Scientist: The target is dynein axonemal assembly factor 1 homolog, from Ixodidae: MPITLQSNRIVKLEGLEKNRELCHLYISHNGIEQIENLENNIKLETLDLAANRIKHLKNIDHLVNIEEFWFNDNQIESFEEIEVLKHFPKLATVYLANNPIEKNPMYRRKIMMVSPTVTQIDATMCRK

The starting minibinder is: MPDLKIKYVLPEGVTLDEILPFFFIIVIAFRDDDGNEIEARLRIDGPSGKPLEDQLEEAKKELYKFLEKNGIKPEQVLGVVIIARLINQ

Computed backbone of the complex, before any changes:
């Protein structure tokens, strides 16, 4: 069951503790600075946190069912942050465009090295 | 260029002349050059202040840009679904 909270001026991710069956969360275009309070949402397949203010990819290691990770337009700077993607064995689509990390010439290669299952990075399909 | 058949999924009770803020998920199923069936997904914010019909047309333009950028020919496309969702305010 999807939950859509886009453009709601949310600054703190919370209130989803009882949504254990949640598969799709769309919460882009808010003011979220930290990923938190997703401990019970282990069935998430889609996590859309695009256009927030997040600098660190913490507290999502347990979300092993993620297939789509929408994180464009945030503040991720280093490849250390994207190591978390190794915890997503079903990851197919990832968006990290318009984060400082995109400016690194190794951007796409590092994502593909960390996540061998990914087939789409941003709006560009991965080559075989 | 042949027009693709696109299935639209709209929110309940919404008509094409609605002036509401939408975003769109575009799901494209296609067969790559090796014969594998692959899905691609786009997320498009609709231009505010326009009827849904115009916002869907912009989403459709983004679909064609994606296909061109990735060298996906129309005959490789197995199906397209454009899902409109209301932006919560």
């Amino acid at each position: 069951m999807p939950i859509t909270l886009q453009s709601n001026r949310i600054v703190k991710l919370e209130g989803l503790e009882k949504n254990r069956e949640l598969c799709h969360l769309y919460i882009s275009h808010n003011g979220i600075e930290q990923i938190e309070n997703l401990e019970n949402n282990i069935k998430l397949e889609t996590l859309d946190l695009a256009a927030n203010r997040i600098k660190h990819l913490k507290n999502i290691d347990h979300l092993v069912n993620i297939e789509e990770f929408w994180f464009n337009d945030n503040q991720i700077e280093s490849f250390e942050e994207i190591e978390v993607l190794k915890h997503f064995p079903k990851l197919a689509t990832v968006y990290l465009a318009n984060n400082p990390i995109e400016k690194n010439p190794m951007y796409r290669r590092k994502i593909m090295m960390v996540s061998p299952t990914v087939t789409q990075i941003d709006a560009t399909m991965c080559r075989k | 260029m042949p027009d693709l058949k696109i299935k639209y999924v709209l929110p309940e009770g919404v008509t094409l002349d609605e002036i509401l803020p939408f975003f769109f998920i575009i799901v494209i199923a296609f067969r790559d050059d090796d014969g594998n069936e692959i899905e691609a997904r786009l997320r498009i914010d609709g231009p505010s202040g326009k009827p849904l019909e115009d916002q869907l047309e912009e989403a459709k333009k983004e679909l064609y840009k994606f296909l061109e950028k990735n060298g996906i020919k129309p005959e490789q496309v197995l199906g397209v679904v454009i899902i409109a969702r209301l932006i919560n305010q």

Colleague: All structures and binding outcomes here are computed, not measured.

Scientist: The first step mutates the binder with Asn70→Phe, Asn88→Leu and Gln89→Asn. Helix residue Asn70 hydrogen-bonds to the target's backbone at Ala123 and Met125. Loop residue Asn88 bonds to target Thr4, Gln6 and Asn8, while Gln89 grazes Ser7 and Asn8. Does this make the association less stable?

Colleague: Yes, it is predicted to be far less stable than the start, with no reliable bound arrangement. Phenylalanine and leucine cannot replace asparagine's side-chain hydrogen bonds, which may explain it.

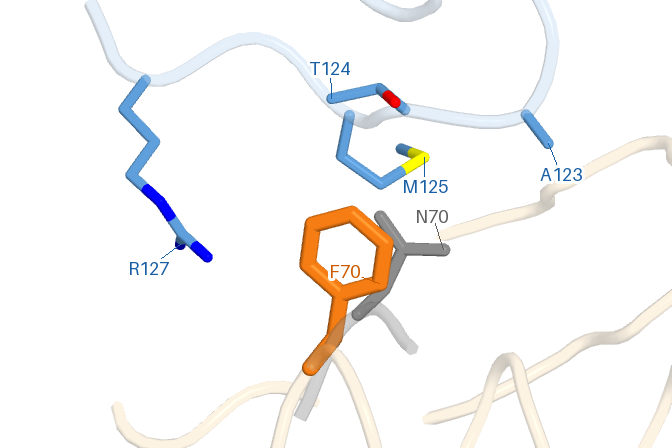
Binder Asn70→Phe beside target Ala123, Thr124, Met125 and Arg127, with the old side chain gray, the new orange and the target blue. These views use one predicted model apiece and draw its polar contacts as dashes; the text follows the consensus of the predictions, so the two can differ.

Scientist: Next come Phe30→Pro, Asp34→Asn and Phe66→Tyr. Both phenylalanines rest against target Met125, Phe66 also meets Ala123, and Asp34 brushes Lys128. True or false: these make a weaker binder.

Colleague: True, it is predicted to be much weaker, and its placement is uncertain. Position 30 lies in a strand, which proline could disrupt because it lacks a backbone NH.

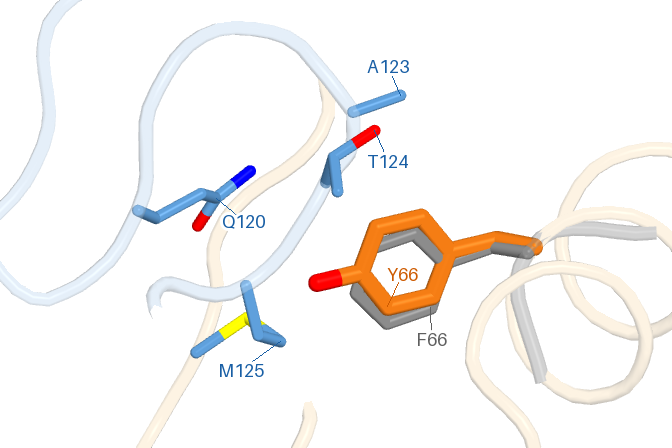
Phe66→Tyr, overlaid on the earlier pose, near target Ala123 and Met125.

Scientist: What do Ala40→His, Asp45→Ser and Phe66→Tyr do to affinity? Ala40, like Phe66, touches target Met125, and Asp45 hydrogen-bonds to target Gln6 and His29.

Colleague: They lower predicted affinity sharply, leaving no convincing complex. Histidine may crowd Met125, and serine may be too short to replace aspartate. Tyr66 is suspect again, but never appears alone.

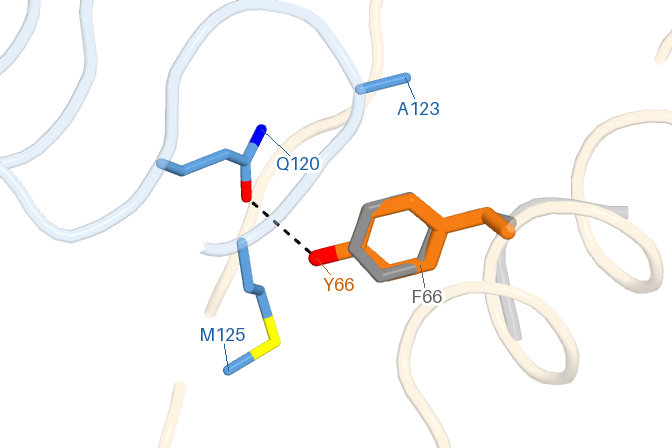
Phe66→Tyr near target Gln120, Ala123 and Met125.

Scientist: Predict the effect of Tyr8→Leu and Arg85→Phe on complex formation. Both sit in binder strands. Tyr8 has no lasting target contact, and Arg85 leans on target Pro2.

Colleague: Complex formation is predicted to be favoured, and this becomes the running best. Phe85 lies against target Thr4 and Tyr26, and binder Ile25 also meets Tyr26, though Ile87 loses target Ser7. An aromatic ring plausibly covers that surface better than a flexible, charged chain. Leu8 makes no lasting contact but could contribute through the fold.

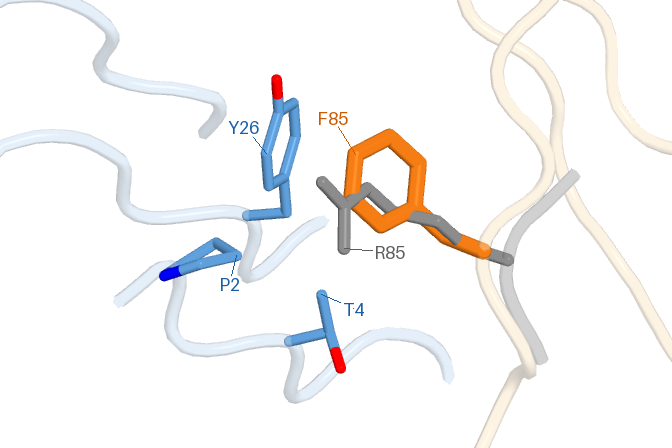
Arg85→Phe beside target Pro2, Thr4 and Tyr26.

Scientist: Along the binder's third strand, Ala40 touches target Met125, Leu42 skims Trp70, Tyr95, Gln120 and Ala123, and Asp45 bonds to Gln6 and His29. Do Ala40→Asn, Leu42→Trp and Asp45→Thr weaken binding?

Colleague: Yes, severely in the prediction, which finds no dependable docking. Larger residues at 40 and 42 may keep the strand from lying against the target, and threonine removes the carboxylate at 45.

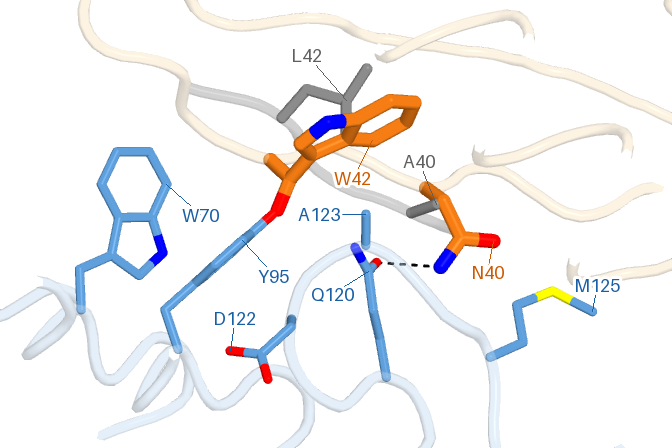
Ala40→Asn and Leu42→Trp near target Trp70, Tyr95, Gln120, Ala123 and Met125.

Scientist: Now take Asp45→Leu, Lys69→Gln and Asn70→Trp. The old side chains all hydrogen-bond to the target: Asp45 to Gln6 and His29, Lys69 to Thr124, and Asn70 to the backbone. Is the association less stable?

Colleague: Yes, modelled stability falls. Leu45 and Gln69 lose steady contact, and the new tryptophan only rests on target Thr124 and Met125. Binder Leu42 and Arg43 gain contacts while Ile25, Phe30 and Phe66 lose some. The added packing apparently cannot repay the lost hydrogen bonds.

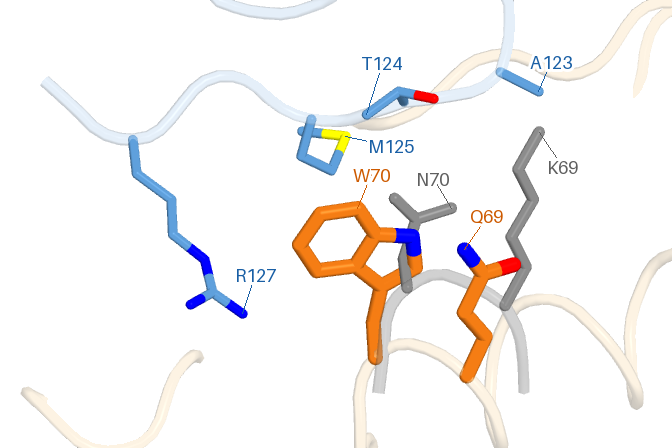
Asn70→Trp and Lys69→Gln beside target Ala123, Thr124, Met125 and Arg127.

Scientist: Binder Phe23, in the second strand, covers target Gln6 and Tyr26, Lys69 bonds to Thr124, and loop residue Ile87 touches Gln6. True or false: Phe23→Ser, Lys69→Phe and Ile87→Thr make a weaker binder.

Colleague: True, according to the prediction. Ser23 hydrogen-bonds to Gln6 and Thr87 still touches it, but Phe69 merely leans on Thr124. Neither position 23 nor Phe85 now packs against target Tyr26, so lost aromatic cover is a likely cost.

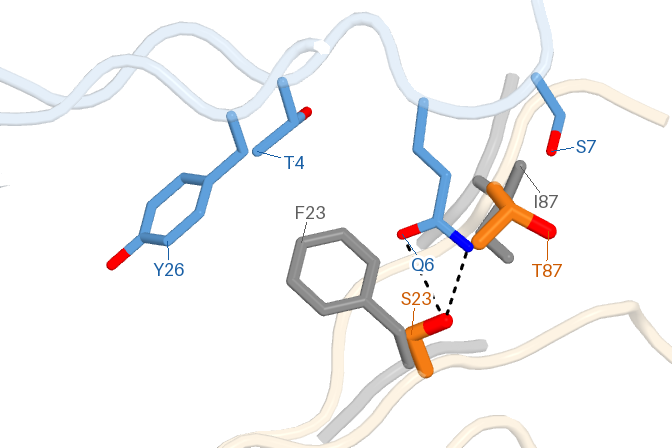
Phe23→Ser and Ile87→Thr near target Gln6, Ser7 and Tyr26.

Scientist: What do Leu42→Met, Lys69→Arg and Asn70→His do to affinity? Leu42 lightly touches the target around Tyr95, while Lys69 and Asn70 bond to its Ala123–Met125 loop.

Colleague: Predicted affinity drops steeply, and the binder has no trustworthy position. These swaps look mild, but hydrogen bonds depend on geometry, and histidine and arginine may misplace their donors.

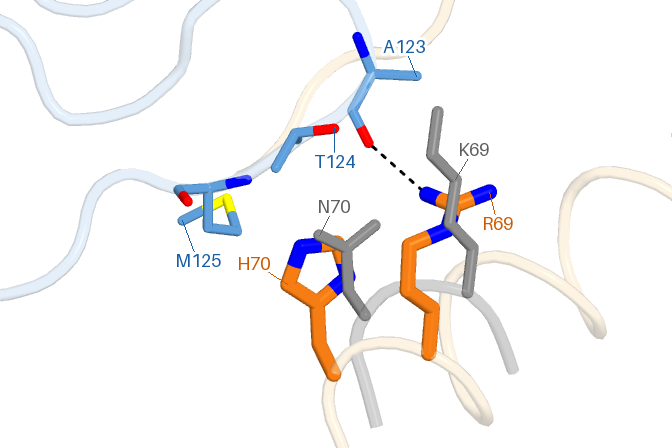
Asn70→His and Lys69→Arg beside target Ala123, Thr124 and Met125.

Scientist: Predict how Arg41→His and Lys69→Val affect complex formation. Arg41, in the third strand, forms a salt bridge with target Glu68, lies on Trp70 and bonds through its backbone to Tyr95 and Gln120. Lys69 bonds to Thr124.

Colleague: Formation is predicted to be disfavoured. His41 keeps the packing and backbone bonds, but the salt bridge becomes a hydrogen bond. Val69 only grazes target Arg127. Mostly neutral histidine probably suits Glu68 less well, though the lost Thr124 bond may matter too.

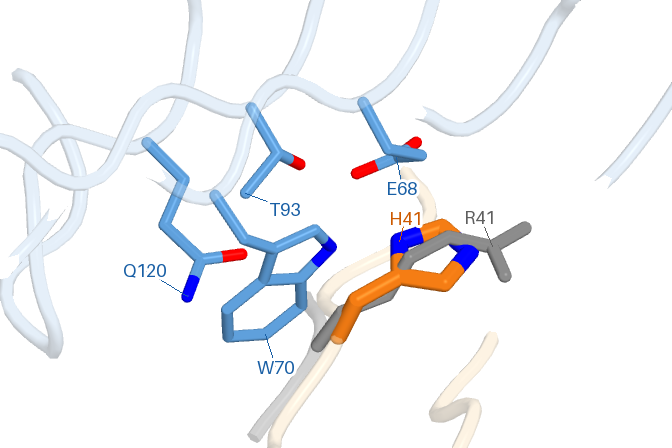
Arg41→His near target Glu68, Trp70, Thr93 and Gln120.

Scientist: Do Phe23→Tyr, Asp45→Glu and Gln89→Asn weaken binding? Phe23 lies on target Gln6 and Tyr26, Asp45 bonds to Gln6 and His29, and Gln89 now has no stable contact.

Colleague: No, they strengthen predicted binding, and all carry into the new running best. Tyr23 hydrogen-bonds to target Ser28 and Asp48 and packs against Ser28 and His29. Glu45 bonds to and rests on His29, while Asn89 stays unengaged. The hydroxyl plausibly gives the ring polar anchors, though the credit cannot be separated from Glu45's longer reach.

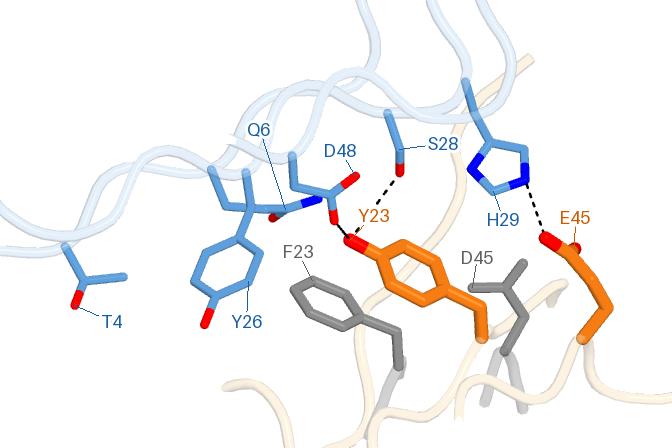
Phe23→Tyr and Asp45→Glu near target Gln6, Tyr26, Ser28, His29 and Asp48.

Scientist: Binder Arg43 forms a salt bridge with target Asp48, bonds to Ser28 and lies on Trp70 and Tyr95. Binder Asn70 holds the target's backbone, and Leu86's backbone bonds to Gln6. Do Arg43→Glu, Asn70→Phe and Leu86→Asn destabilize the association?

Colleague: Yes, it is computed to be much less stable, with no credible binding mode. Glutamate would face Asp48 with a like charge, probably adding repulsion to the loss of Asn70's bonds.

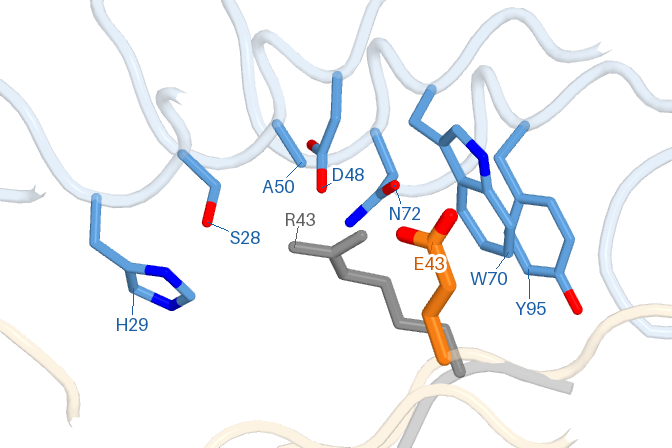
Arg43→Glu, overlaid on the earlier pose, near target Ser28, Asp48, Trp70 and Tyr95.

Scientist: True or false: Phe66→Gln and Phe85→Trp make a weaker binder. Phe66 sits against target Ala123, and Phe85 against Gln6 and Tyr26.

Colleague: True, the predicted loss is large and the bound arrangement is unresolved. Glutamine gives up a nonpolar contact and might loosen the binder's helix, while tryptophan may be too big for its site. Either could be responsible.

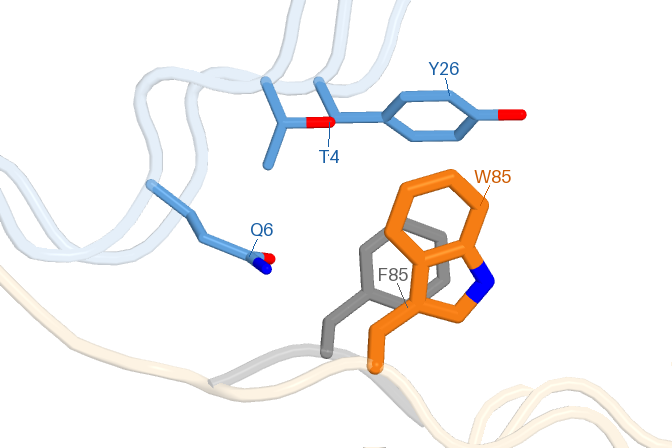
Phe85→Trp beside target Thr4, Gln6 and Tyr26.

Scientist: What do Pro21→Asp in a loop, Glu53→Lys in the helix and Ile83→Tyr in the fourth strand do to affinity? None of the old residues steadily touches the target.

Colleague: They lower it in the model. The replacements make no steady contact either, yet binder Tyr23 loses its bond to target Asp48 and its packing on Ser28, and Ile25 leaves Tyr26. Binder Asn88 gains a backbone bond to Ser7. An indirect shift of the binding face seems likely.

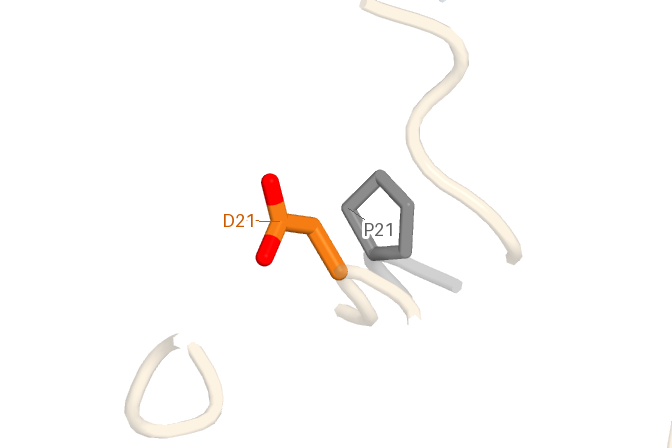
Pro21→Asp, with no target residue close enough to draw.

Scientist: Predict the effect of Tyr23→Phe and Phe85→Lys on complex formation. Tyr23 bonds to target Ser28 and Asp48, and Phe85 covers Gln6 and Tyr26.

Colleague: It is predicted to be strongly disfavoured. Phe23 touches only Gln6, Lys85 only Tyr26, and binder Ile25 loses target Trp70. Removing the hydroxyl at 23 and the ring at 85 probably undoes what those positions had gained.

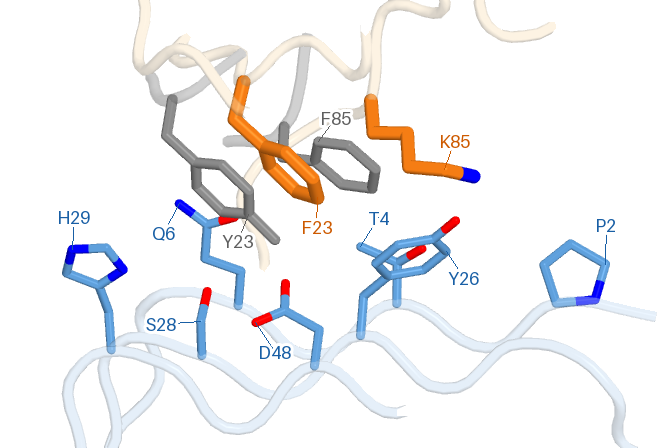
Tyr23→Phe and Phe85→Lys near target Gln6, Tyr26, Ser28 and Asp48.

Scientist: Do Pro21→Asp, Ile38→Ala and Glu58→Leu weaken binding? Strand residue Ile38 brushes target Met125, while Pro21 and helix residue Glu58 have no lasting contact.

Colleague: No, predicted binding strengthens, and all three join the running best. None of the new residues steadily touches the target, so contacts don't explain the gain. Asp21 also appeared in a losing step, so its own effect is unclear.

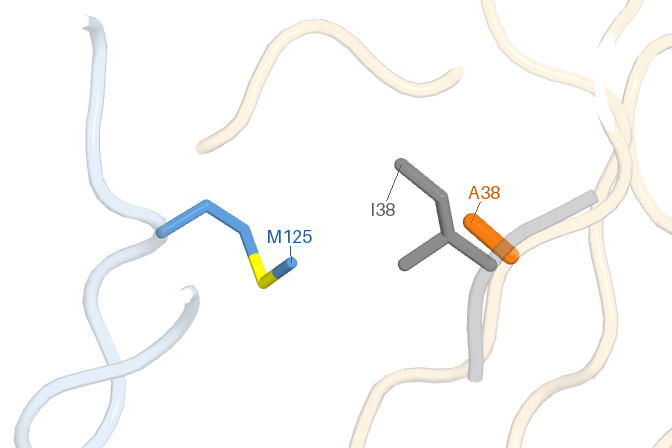
Ile38→Ala near target Met125.

Scientist: Consider Tyr23→Arg, Ile25→Met and Asn70→Met. Tyr23 bonds to target Ser28 and Asp48, Ile25 lies on Tyr26 and Trp70, and binder Asn70 bonds to Ala123, Met125 and Arg127. Is the association less stable?

Colleague: Yes, far less in the prediction, with no well-defined complex. Flexible chains replace a ring and a branched residue that may fit snugly, and methionine cannot reproduce asparagine's side-chain bonds.

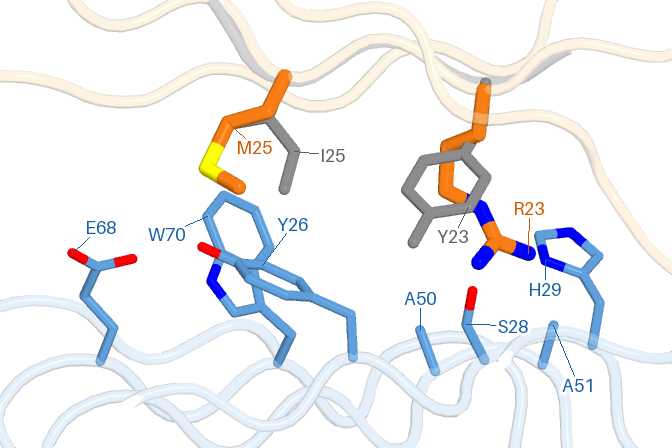
Tyr23→Arg and Ile25→Met, overlaid on the earlier pose, near target Tyr26, Ser28, His29 and Trp70.

Scientist: Which design is best overall?

Colleague: The one carrying Tyr8→Leu, Pro21→Asp, Phe23→Tyr, Ile38→Ala, Asp45→Glu, Glu58→Leu, Arg85→Phe and Gln89→Asn. It is predicted to bind far better than the start, with a confidently modelled interface.

Its sequence is: MPDLKIKLVLPEGVTLDEILDFYFIIVIAFRDDDGNEAEARLRIEGPSGKPLEDQLELAKKELYKFLEKNGIKPEQVLGVVIIAFLINN

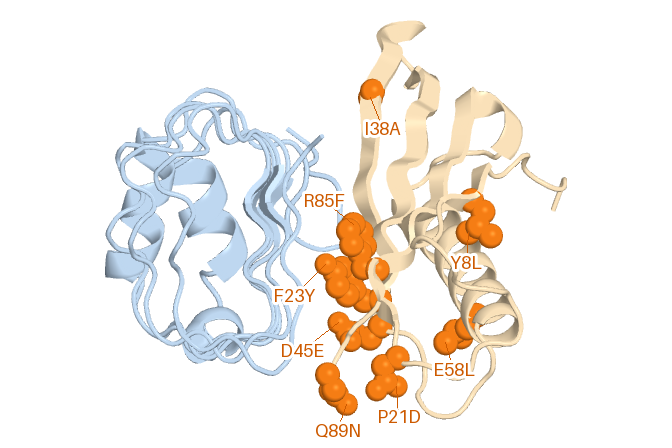
The final complex, with the target pale blue, the binder pale orange and the changed side chains as orange spheres.

Scientist: So what does this target want from a binder?

Colleague: The predictions favour arginines at binder positions 41 and 43, pairing with target Glu68 and Asp48 and lying across Trp70. Nearby, they favour Tyr23 bonding to Ser28 and Asp48, an acidic residue at 45 for His29, and nonpolar Ile25 and Phe85 against Tyr26. For the target's Ala123–Met125 loop, they favour small Ala40, aromatic Phe66, and hydrogen bonds from Lys69 and Asn70.

They argue against losing either arginine's charge, adding bulk at 40 or 42, putting proline in a strand, or trading hydrogen-bonding side chains for nonpolar ones. Every step replacing binder Lys69 or Asn70 fares worse. Because mutations always come in groups, each single-position preference remains an inference.